# Sequence edits in a computed minibinder for the transcriptional regulator LsrR

## Target and site

The target was LsrR, a transcriptional regulator from Bacillota, modelled as a stretch that may be a single domain of the protein. LsrR proteins are best known for controlling genes that respond to the quorum-sensing signal autoinducer-2.

Target sequence: MESLYDTNDARQAEWTKNVAGEVCTHFFDAEGKVVTPPFRDRIIAISLEDYMKIPVRIGVAGSLEKKDAIRAALKGGYVNVLITDLQTAKELL

The binder was an 87-residue minibinder.

Starting design: GRTEPFAILWKDENDDGKWHEIPFTIEIDDDDDDEASVMVEFFFNDKPYELKIFYDPNEGRIISAEVVVDDDDDDDDFDEASVNFIN

Modelled complex:
Amino acid sequence: MESLYDTNDARQAEWTKNVAGEVCTHFFDAEGKVVTPPFRDRIIAISLEDYMKIPVRIGVAGSLEKKDAIRAALKGGYVNVLITDLQTAKELL
Amino acid sequence: GRTEPFAILWKDENDDGKWHEIPFTIEIDDDDDDEASVMVEFFFNDKPYELKIFYDPNEGRIISAEVVVDDDDDDDDFDEASVNFIN
């Protein structure tokens, strides 16, 4: 089964259409707003509310292809410290 | 000049939203057989943090990172930091 789930292409296109990135199982759009996948209730993870209470939320990214996800994660406040490769860092600075 | 394969940045929400680099030190990895792992120390919000970062030189990226807790300082009571990938 190549990358699919029970969700065929149409369902994946629908809910992922606005997704810019994901941190700690929480998805968000380019403005940093939460995007809820249809399988959210099957994810066992810290709630977004509890995650956001952690004072230092470090995000790790490793390539320029993540630049849009990085910007969205920061815009939504999902991370406040970023560790990334030097080329990506140069683009952000 | 710099030899580290990564940088640590933070965004000052009280400034105009600009990114700033956090100074950090890399502890020499005493594991002579594992140059893919480094210890990193930095200060943020007036507190010190240590991370163990696993870096894959073949892929040129960070594989994982974890907060190193100081077992002598009651670190479990703080829940001060979390490390997660941005996907």

All structures and binding outcomes below were computed; none was measured.

The site on the target combined strand edges with greasy helix faces. Two target strands, Val56 to Ala61 and Val81 to Asp85, offered backbone for pairing. Around them lay Ile54, Val79 and the helix residues Ala69, Ile70, Ala73, Leu74, Leu86 and Ala89. Charge was sparse, with Glu22, Lys66 and Asp85 among the exceptions.

The starting binder met this site mainly with two strands. Its strand 1 paired with the target's Leu82 and Thr84, and its strand 6 paired with Glu22, Val56, Ile58 and Val60. Between them, side chains from binder strands 3, 4 and 5 covered Val56, Ile58, Val60 and Ile83. Each round below compares a variant with the template, meaning the best design up to that point.

## Round 1: Tyr49 to Arg, Glu80 to Asp, Ala81 to Ile, Val83 to Ile

Predicted binding was essentially unchanged by this set, and the template stayed as it was. On strand 4, Tyr49 had covered the target's Val56, while Arg49 only grazed it. Near strand 6, Asp80 kept the backbone hydrogen bond to Val56 and added contact with Pro55. Ile81 reached Ile58 as well as Val56, and Ile83 added Val60. The extra greasy contact may have offset what was lost at position 49 and around the binder's Trp19, which let go of Leu82 and Leu92.

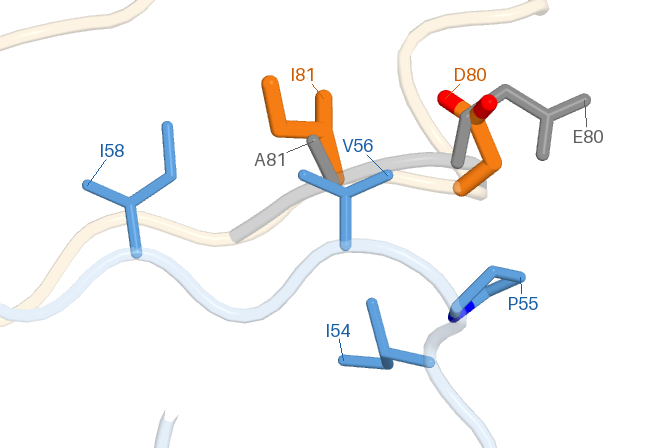
Glu80 to Asp and Ala81 to Ile beside the target's Ile54, Pro55, Val56 and Ile58, with old side chains gray, new ones orange and target residues blue. Here and below, any dashes link polar atoms that lie close in one sampled model; some don't hold up in repeat predictions, and the text doesn't count them.

## Round 2: Leu51 to Asn, Ile53 to Lys

This strand 4 pair was a much poorer predicted binder, so neither edit was kept. In the template, Leu51 covered the target's Ile58 and Ile53 covered Ile83. The variant's placement on the target could not be modelled reliably, so its contacts cannot be read. A plausible reason is that polar Asn and charged Lys are poor partners for two isoleucines, though the pair was not separated.

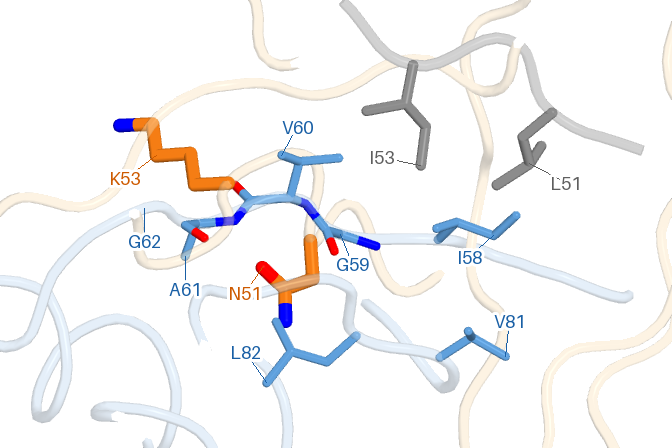
Leu51 to Asn and Ile53 to Lys, with the variant laid onto the earlier design's pose, near the target's Ile58, Gly59, Val60, Ala61, Gly62, Val81 and Leu82.

## Round 3: Pro5 to Leu, Phe6 to Leu, Ala81 to Ile, Asn87 to His

The calculation neither favored nor disfavored this set to any real degree, and the template did not change. On strand 1, Leu5 gained a backbone hydrogen bond to the target's Leu86, while position 6 made only light contact before and after. Ile81 again added Ile58. At the end of strand 6, His87 kept the backbone hydrogen bond to Glu22 but lost the side-chain one that Asn87 had made. Binder residues Arg2, Leu9 and Trp19 each gave up a contact, so gains and losses may have balanced.

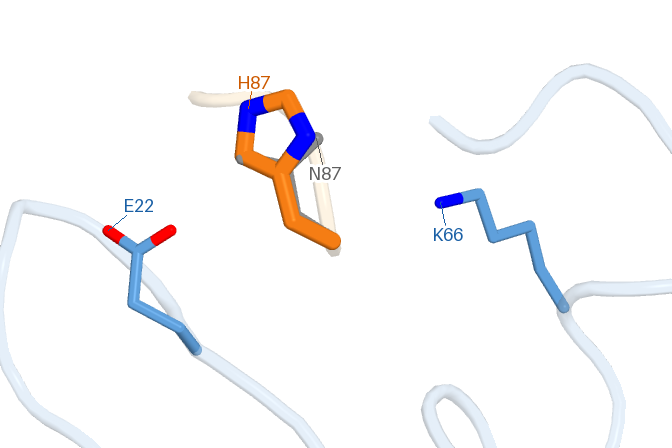
Asn87 to His beside the target's Glu22 and Lys66.

## Round 4: Trp10 to Thr, Glu80 to Leu

Together these edits were predicted to improve binding, and both were carried forward into the template. At the end of strand 1, Trp10 had only brushed the target's Asn80; the Thr10 side chain made a hydrogen bond to that residue's backbone. In the loop before strand 6, Leu80 kept the backbone hydrogen bond to Val56 and also covered Ile54. The binder's Trp19 moved off Leu82 and Leu92 and onto Val79, Asn80 and Val81. Swapping a charged side chain for a greasy one beside Ile54 may have helped, but the two edits were never tested apart.

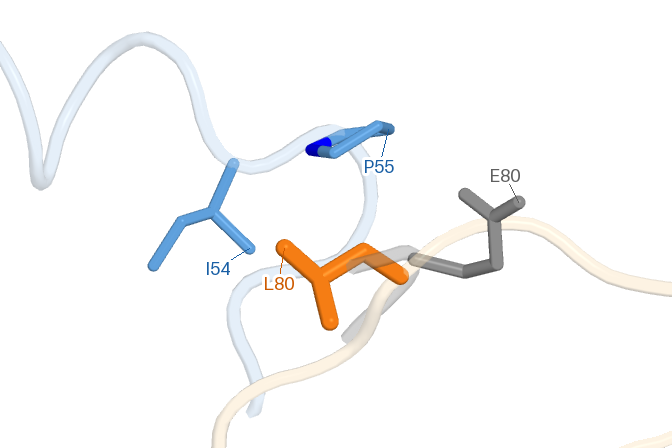
Glu80 to Leu beside the target's Ile54 and Pro55.

## Round 5: Ala7 to Thr, Val83 to Trp

This variant was computed to be about as favorable as the template, which was retained. Thr7, on strand 1, kept the backbone hydrogen bond to the target's Thr84. Trp83, on strand 6, held Ile58 and added Val60. Nearby, Pro5 and Phe6 picked up Leu86, Thr84 and Asp85, while Ile83 lost contact with both Phe6 and Ile8. The larger aromatic surface at position 83 may simply have been offset by those losses.

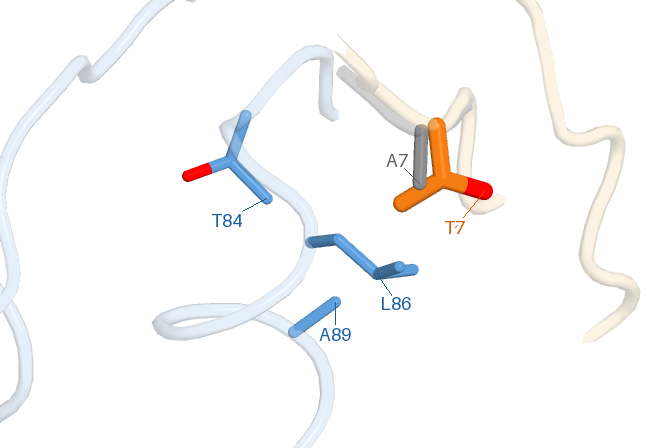
Ala7 to Thr beside the target's Thr84, Leu86 and Ala89.

## Round 6: Leu9 to Ala, Ala65 to Gln

Binding was predicted to be severely impaired, and the template was left alone. Leu9, in the middle of the strand 1 contact, had covered the target's Leu82, Ala89 and Leu93. Ala9 kept the backbone hydrogen bond to Leu82 but none of that side-chain cover. Gln65, on strand 5, actually gained contact with Val60. The likelier cause is therefore the small alanine leaving a greasy patch uncovered, although the edits were made together.

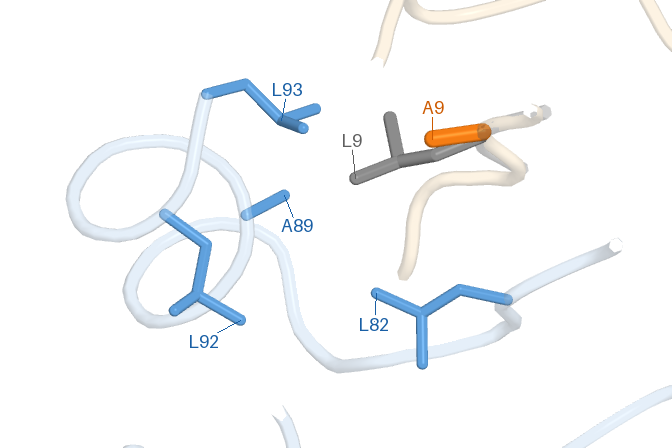
Leu9 to Ala beside the target's Leu82, Ala89, Leu92 and Leu93.

## Round 7: Ala7 to Val, Ala81 to Ile, Ser82 to Pro, Asn84 to Ser

The set was a poorer predicted binder than the template, which therefore stood. Val7 kept its backbone hydrogen bond and added the target's Leu86 and Ala89, while Ile81 exchanged Val56 for Ile58. On strand 6, Pro82 touched Tyr51, Ile54 and Arg57 but lost one of Ser82's two backbone hydrogen bonds, the one to Val56. The binder's Leu80 lost its own bond to Val56, and Ser84 no longer touched Cys24. Proline is generally awkward in a pairing strand, which may have contributed.

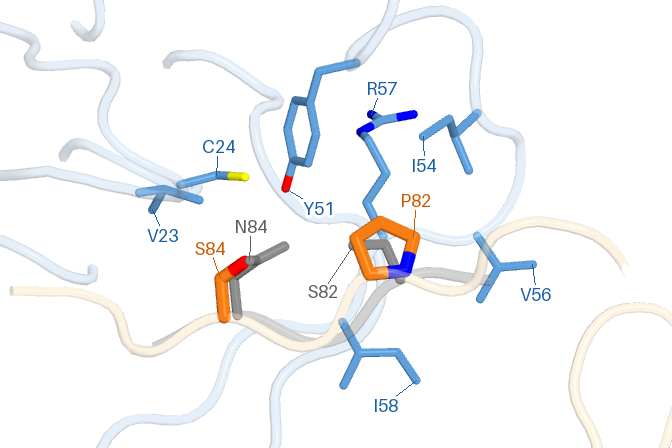
Ser82 to Pro and Asn84 to Ser beside the target's Val23, Cys24, Tyr51, Ile54, Val56, Arg57 and Ile58.

## Round 8: Glu4 to Lys, Leu51 to Met

Predicted binding was level with the template, and neither edit was adopted. Position 4, on strand 1, only skimmed the target's Leu86 with either charge. Met51, on strand 4, kept Ile58 and added Ile83, while the binder's Arg2 lost Leu86. Methionine is close to leucine in size and greasiness, which probably explains why the change was tolerated.

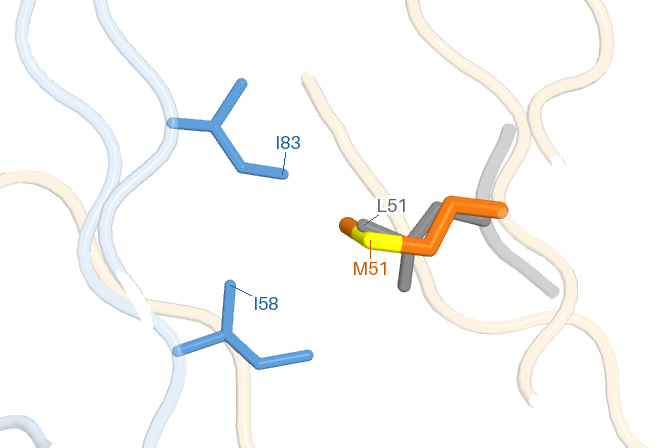
Leu51 to Met beside the target's Ile58 and Ile83.

## Round 9: Glu59 to Leu, Asn84 to Ser

The calculation put this pair on a par with the template, which remained in place. Position 59 lies in a loop and had no steady contact with the target before or after. On strand 6, Ser84 gave up Asn84's contact with Cys24 but kept both backbone hydrogen bonds, to Ile58 and Val60. The backbone pairing probably mattered more here than the side chain.

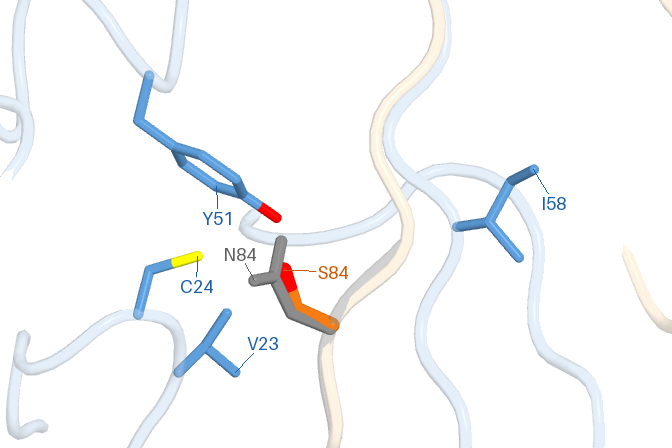
Asn84 to Ser beside the target's Val23, Cys24, Tyr51 and Ile58.

## Round 10: Phe6 to Asp, Ile62 to Trp, Ala81 to Trp, Ile86 to Trp

These four edits were strongly disfavored by the calculation, and none entered the template. On strand 1, Asp6 lost the target's Ile83 but made hydrogen bonds to the backbone of Thr84 and Leu86. Trp62, on strand 5, also lost Ile83 while spreading over Ala61, Gly62 and Thr84. Trp81 still covered Val56. On strand 6, Ile86 had filled a pocket lined by Val23, Gly59, Ala69, Ile70 and Ala73; Trp86 lost Val23 and Ala69 and touched Ala61, Lys66 and Val79 instead. New contacts were plentiful, so contacts alone do not explain the drop. Tryptophan's bulk in that pocket is one possible cause.

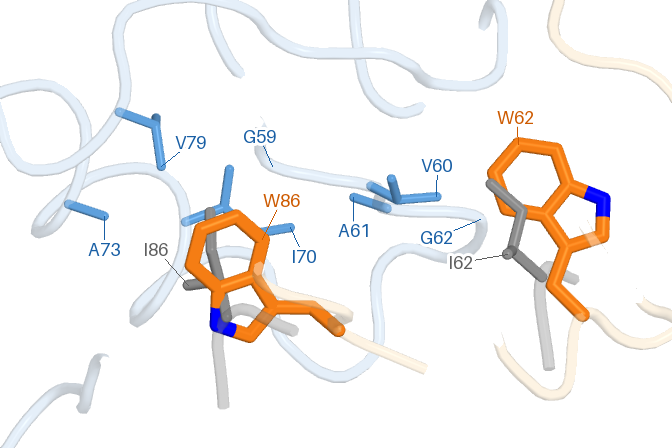
Ile86 to Trp and Ile62 to Trp, with the old binder laid onto the new pose, near the target's Gly59, Val60, Ala61, Gly62, Ile70, Ala73 and Val79.

## Round 11: Pro5 to Glu, Ala7 to Val, Ser82 to Arg, Asn84 to Ser

This set was a better predicted binder, and all four edits joined Thr10 and Leu80 in the template. On strand 1, Glu5 gained a backbone hydrogen bond to the target's Leu86 and covered its side chain, while Val7 kept the bond to Thr84. On strand 6, Arg82 held both backbone hydrogen bonds, to Val56 and Ile58, and spread from Ile54 to Tyr51 and Cys24. Ser84 lost Cys24 but kept its pairing. The longer side chain at 82 and the added pairing at 5 may both have helped; the round does not show which mattered.

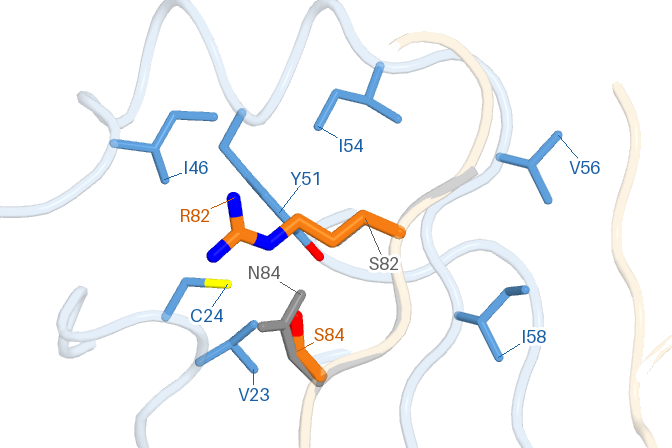
Ser82 to Arg and Asn84 to Ser beside the target's Val23, Cys24, Ile46, Tyr51, Ile54, Val56 and Ile58.

## Round 12: Glu21 to Val, Asp71 to Pro

Predicted binding held steady, and the template was not altered. Glu21, on strand 2, had touched the target's Leu93, and Val21 lost that contact. Position 71, in a loop, met nothing on the target in either form. The binder's Arg82 also let go of Cys24. The contact with Leu93 at this edge probably contributes little.

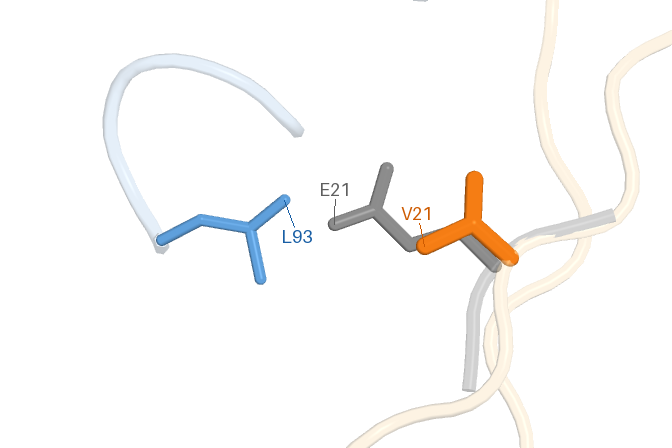
Glu21 to Val beside the target's Leu93.

## Round 13: Val7 to Arg, Glu21 to Asp, Phe44 to Tyr, Ile53 to Val

The combination was computed to be far less favorable than the template, which was kept. Arg7 preserved its backbone hydrogen bond and even added the target's Leu86 and Ala89. Asp21 barely reached Leu93, and Tyr44, on strand 3, covered the same residues as Phe44: Val56, Asn80 and Val81. On strand 4, Val53 lost Ile83 altogether. That shorter side chain may be part of the cause, but the four edits cannot be separated.

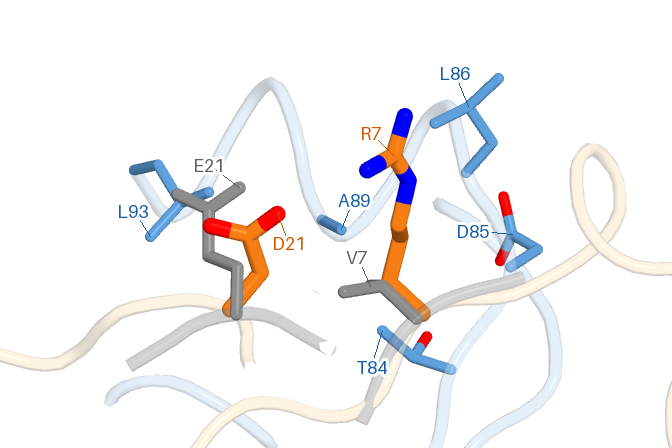
Val7 to Arg and Glu21 to Asp beside the target's Thr84, Asp85, Leu86, Ala89 and Leu93.

## Round 14: Phe6 to Arg, Val7 to Leu, Trp19 to Ser, Ile86 to Met

Binding was predicted to be heavily impaired, so the template kept its own residues. Arg6 held the target's Asp85 but lost Thr84, while Leu7 gained Leu86. Trp19, in a loop, had covered Leu74 and Asn80; Ser19 touched nothing. In the strand 6 pocket, Met86 kept Gly59 and Ile70 but lost Val23, Ala69, Ala73 and Val79. Less greasy cover at positions 19 and 86 is the likeliest reason, with the share of each unknown.

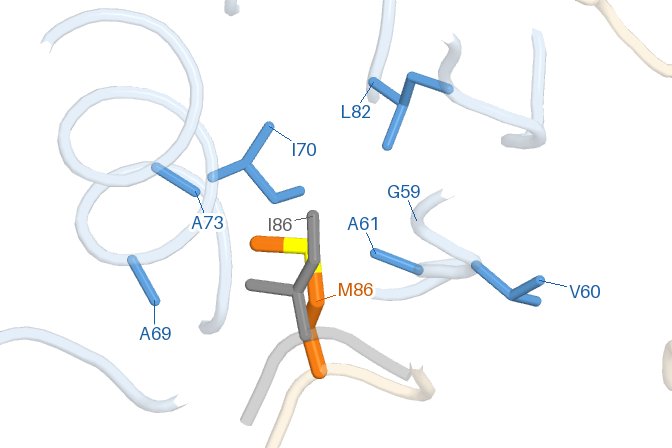
Ile86 to Met beside the target's Gly59, Val60, Ala61, Ala69, Ile70, Ala73 and Leu82.

## Round 15: Val7 to Ala, Arg82 to Glu

This variant matched the template in predicted binding and did not replace it. Ala7 kept the backbone hydrogen bond to the target's Thr84. Glu82 kept both backbone hydrogen bonds and Ile54 but lost Cys24 and Tyr51. Elsewhere, the binder's Glu21 formed a salt bridge with Lys90, which may have compensated. Reversing the charge at 82 had no clear cost, so a positive charge there does not appear essential.

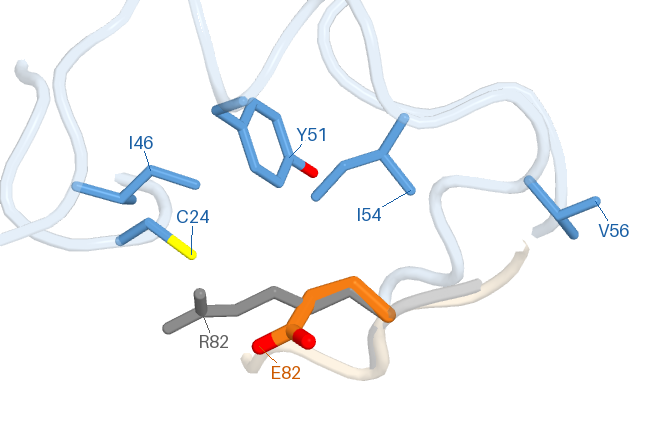
Arg82 to Glu beside the target's Cys24, Ile46, Tyr51, Ile54 and Val56.

## Round 16: Phe6 to Tyr, Glu21 to Lys, Phe78 to Leu, Arg82 to Met

The calculation saw no meaningful difference, and the template carried on unchanged. Tyr6 covered the target's Thr84 and Asp85 just as Phe6 had, and Lys21 still touched Leu93. Position 78, in a loop, had no steady contact in either form. Met82 reproduced all of Arg82's contacts: Cys24, Tyr51, Ile54 and the two backbone hydrogen bonds. With the contacts so nearly preserved, an even result is unsurprising.

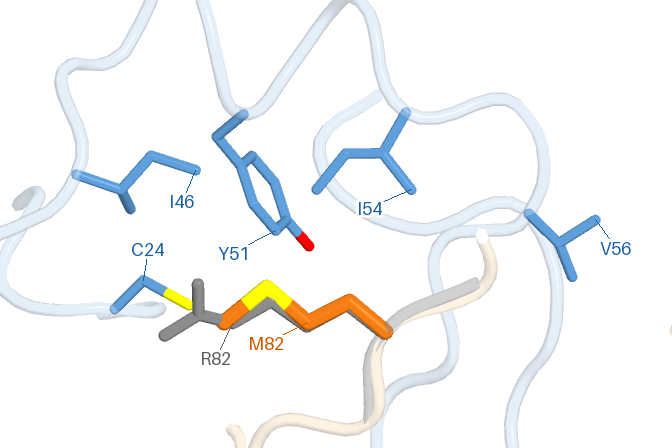
Arg82 to Met beside the target's Cys24, Ile46, Tyr51, Ile54 and Val56.

## Round 17: Val7 to Ala, Ser84 to Asn

Predicted binding was again about equal, and the template stayed put. Ala7 kept its pairing with the target's Thr84. Asn84 kept both backbone hydrogen bonds and added Val23 and Cys24, but the neighboring Arg82 lost Cys24 and Tyr51. One side chain may merely have taken over surface from the other.

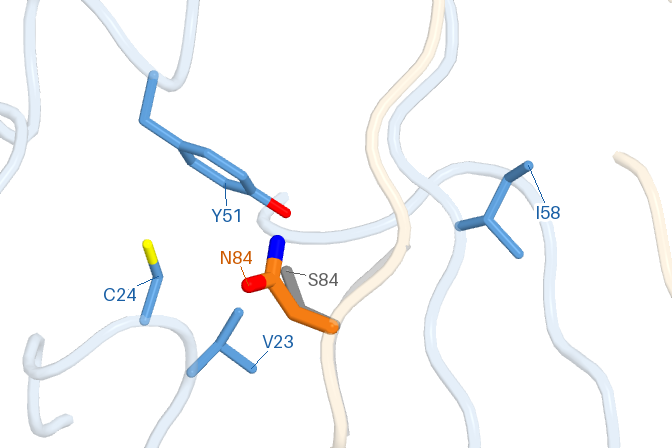
Ser84 to Asn beside the target's Val23, Cys24, Tyr51 and Ile58.

## Round 18: Val7 to Lys, Ala81 to Arg, Arg82 to Ile, Ile86 to Val

This set was computed to be neither clearly better nor clearly worse, and it was not taken up. Lys7 kept its pairing and added the target's Leu86. On strand 6, Arg81 took over the backbone hydrogen bonds to Val56 and Ile58, which Ile82 no longer made. Val86 lost the pocket and the backbone hydrogen bond to Val60, touching only Val60's side chain. The contacts do not explain why so much rearrangement left the prediction level.

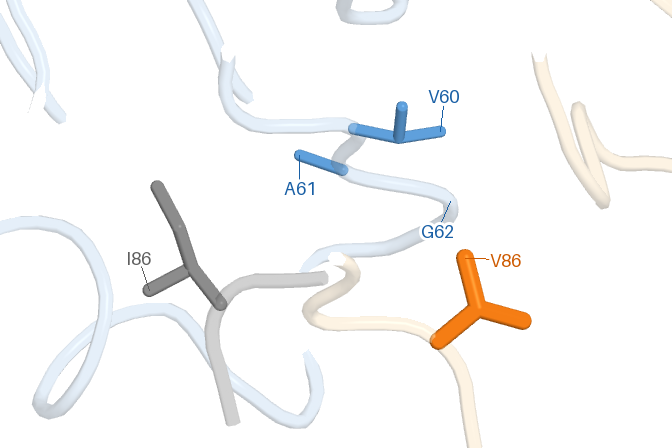
Ile86 to Val, with the old binder laid onto the new pose, near the target's Val60, Ala61 and Gly62.

## The final design

The best design overall was the one from round 11. It differed from the start at six positions, Glu5, Val7, Thr10, Leu80, Arg82 and Ser84, and was a better predicted binder than the starting design.

Final design: GRTEEFVILTKDENDDGKWHEIPFTIEIDDDDDDEASVMVEFFFNDKPYELKIFYDPNEGRIISAEVVVDDDDDDDDFDLARVSFIN

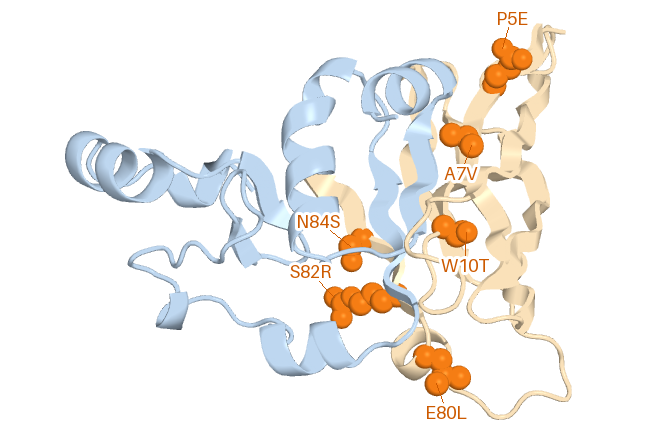
The whole final complex, with the target pale blue, the binder pale orange, and the side chains that differ from the start shown as orange spheres.

## What this target wants from a binder

The predictions favor a binder that pairs its backbone with both exposed target strands and fills the gaps between them with greasy side chains.

On strand 1, position 9 wants a large aliphatic residue: Leu9 covered Leu82 and Leu93, and the round with alanine there fell sharply. Position 7 was permissive, since Ala, Thr, Val and Lys all appeared in variants that held level. At position 6, Phe, Leu and Tyr were tolerated, whereas Asp and Arg appeared only in sets that did much worse.

On strand 4, positions 51 and 53 face Ile58 and Ile83 and call for greasy side chains. Methionine was accepted at 51. Lysine and the shorter valine at 53 both occurred in strongly disfavored sets, so isoleucine is the safer choice.

On strand 6, backbone pairing with Val56, Ile58 and Val60 seems to matter more than the exact side chains at 82 and 84. Arg, Glu and Met at 82 gave similar predictions, as did Ser and Asn at 84. Proline at 82 is best avoided, though it was tested only within a larger set. Ile86 suits its pocket; Trp and Met there accompanied large losses, while Val came through level in one heavily rearranged variant.

In the loops, Trp19 is worth keeping for its cover of Leu74, with the caution that its loss was never tested alone. Thr10 with Leu80, and later Glu5, Val7, Arg82 and Ser84, were favored as groups, so no single member can be credited. Above all, the predictions advise against putting polar or charged residues, or much smaller ones, where the binder covers the target's leucines and isoleucines.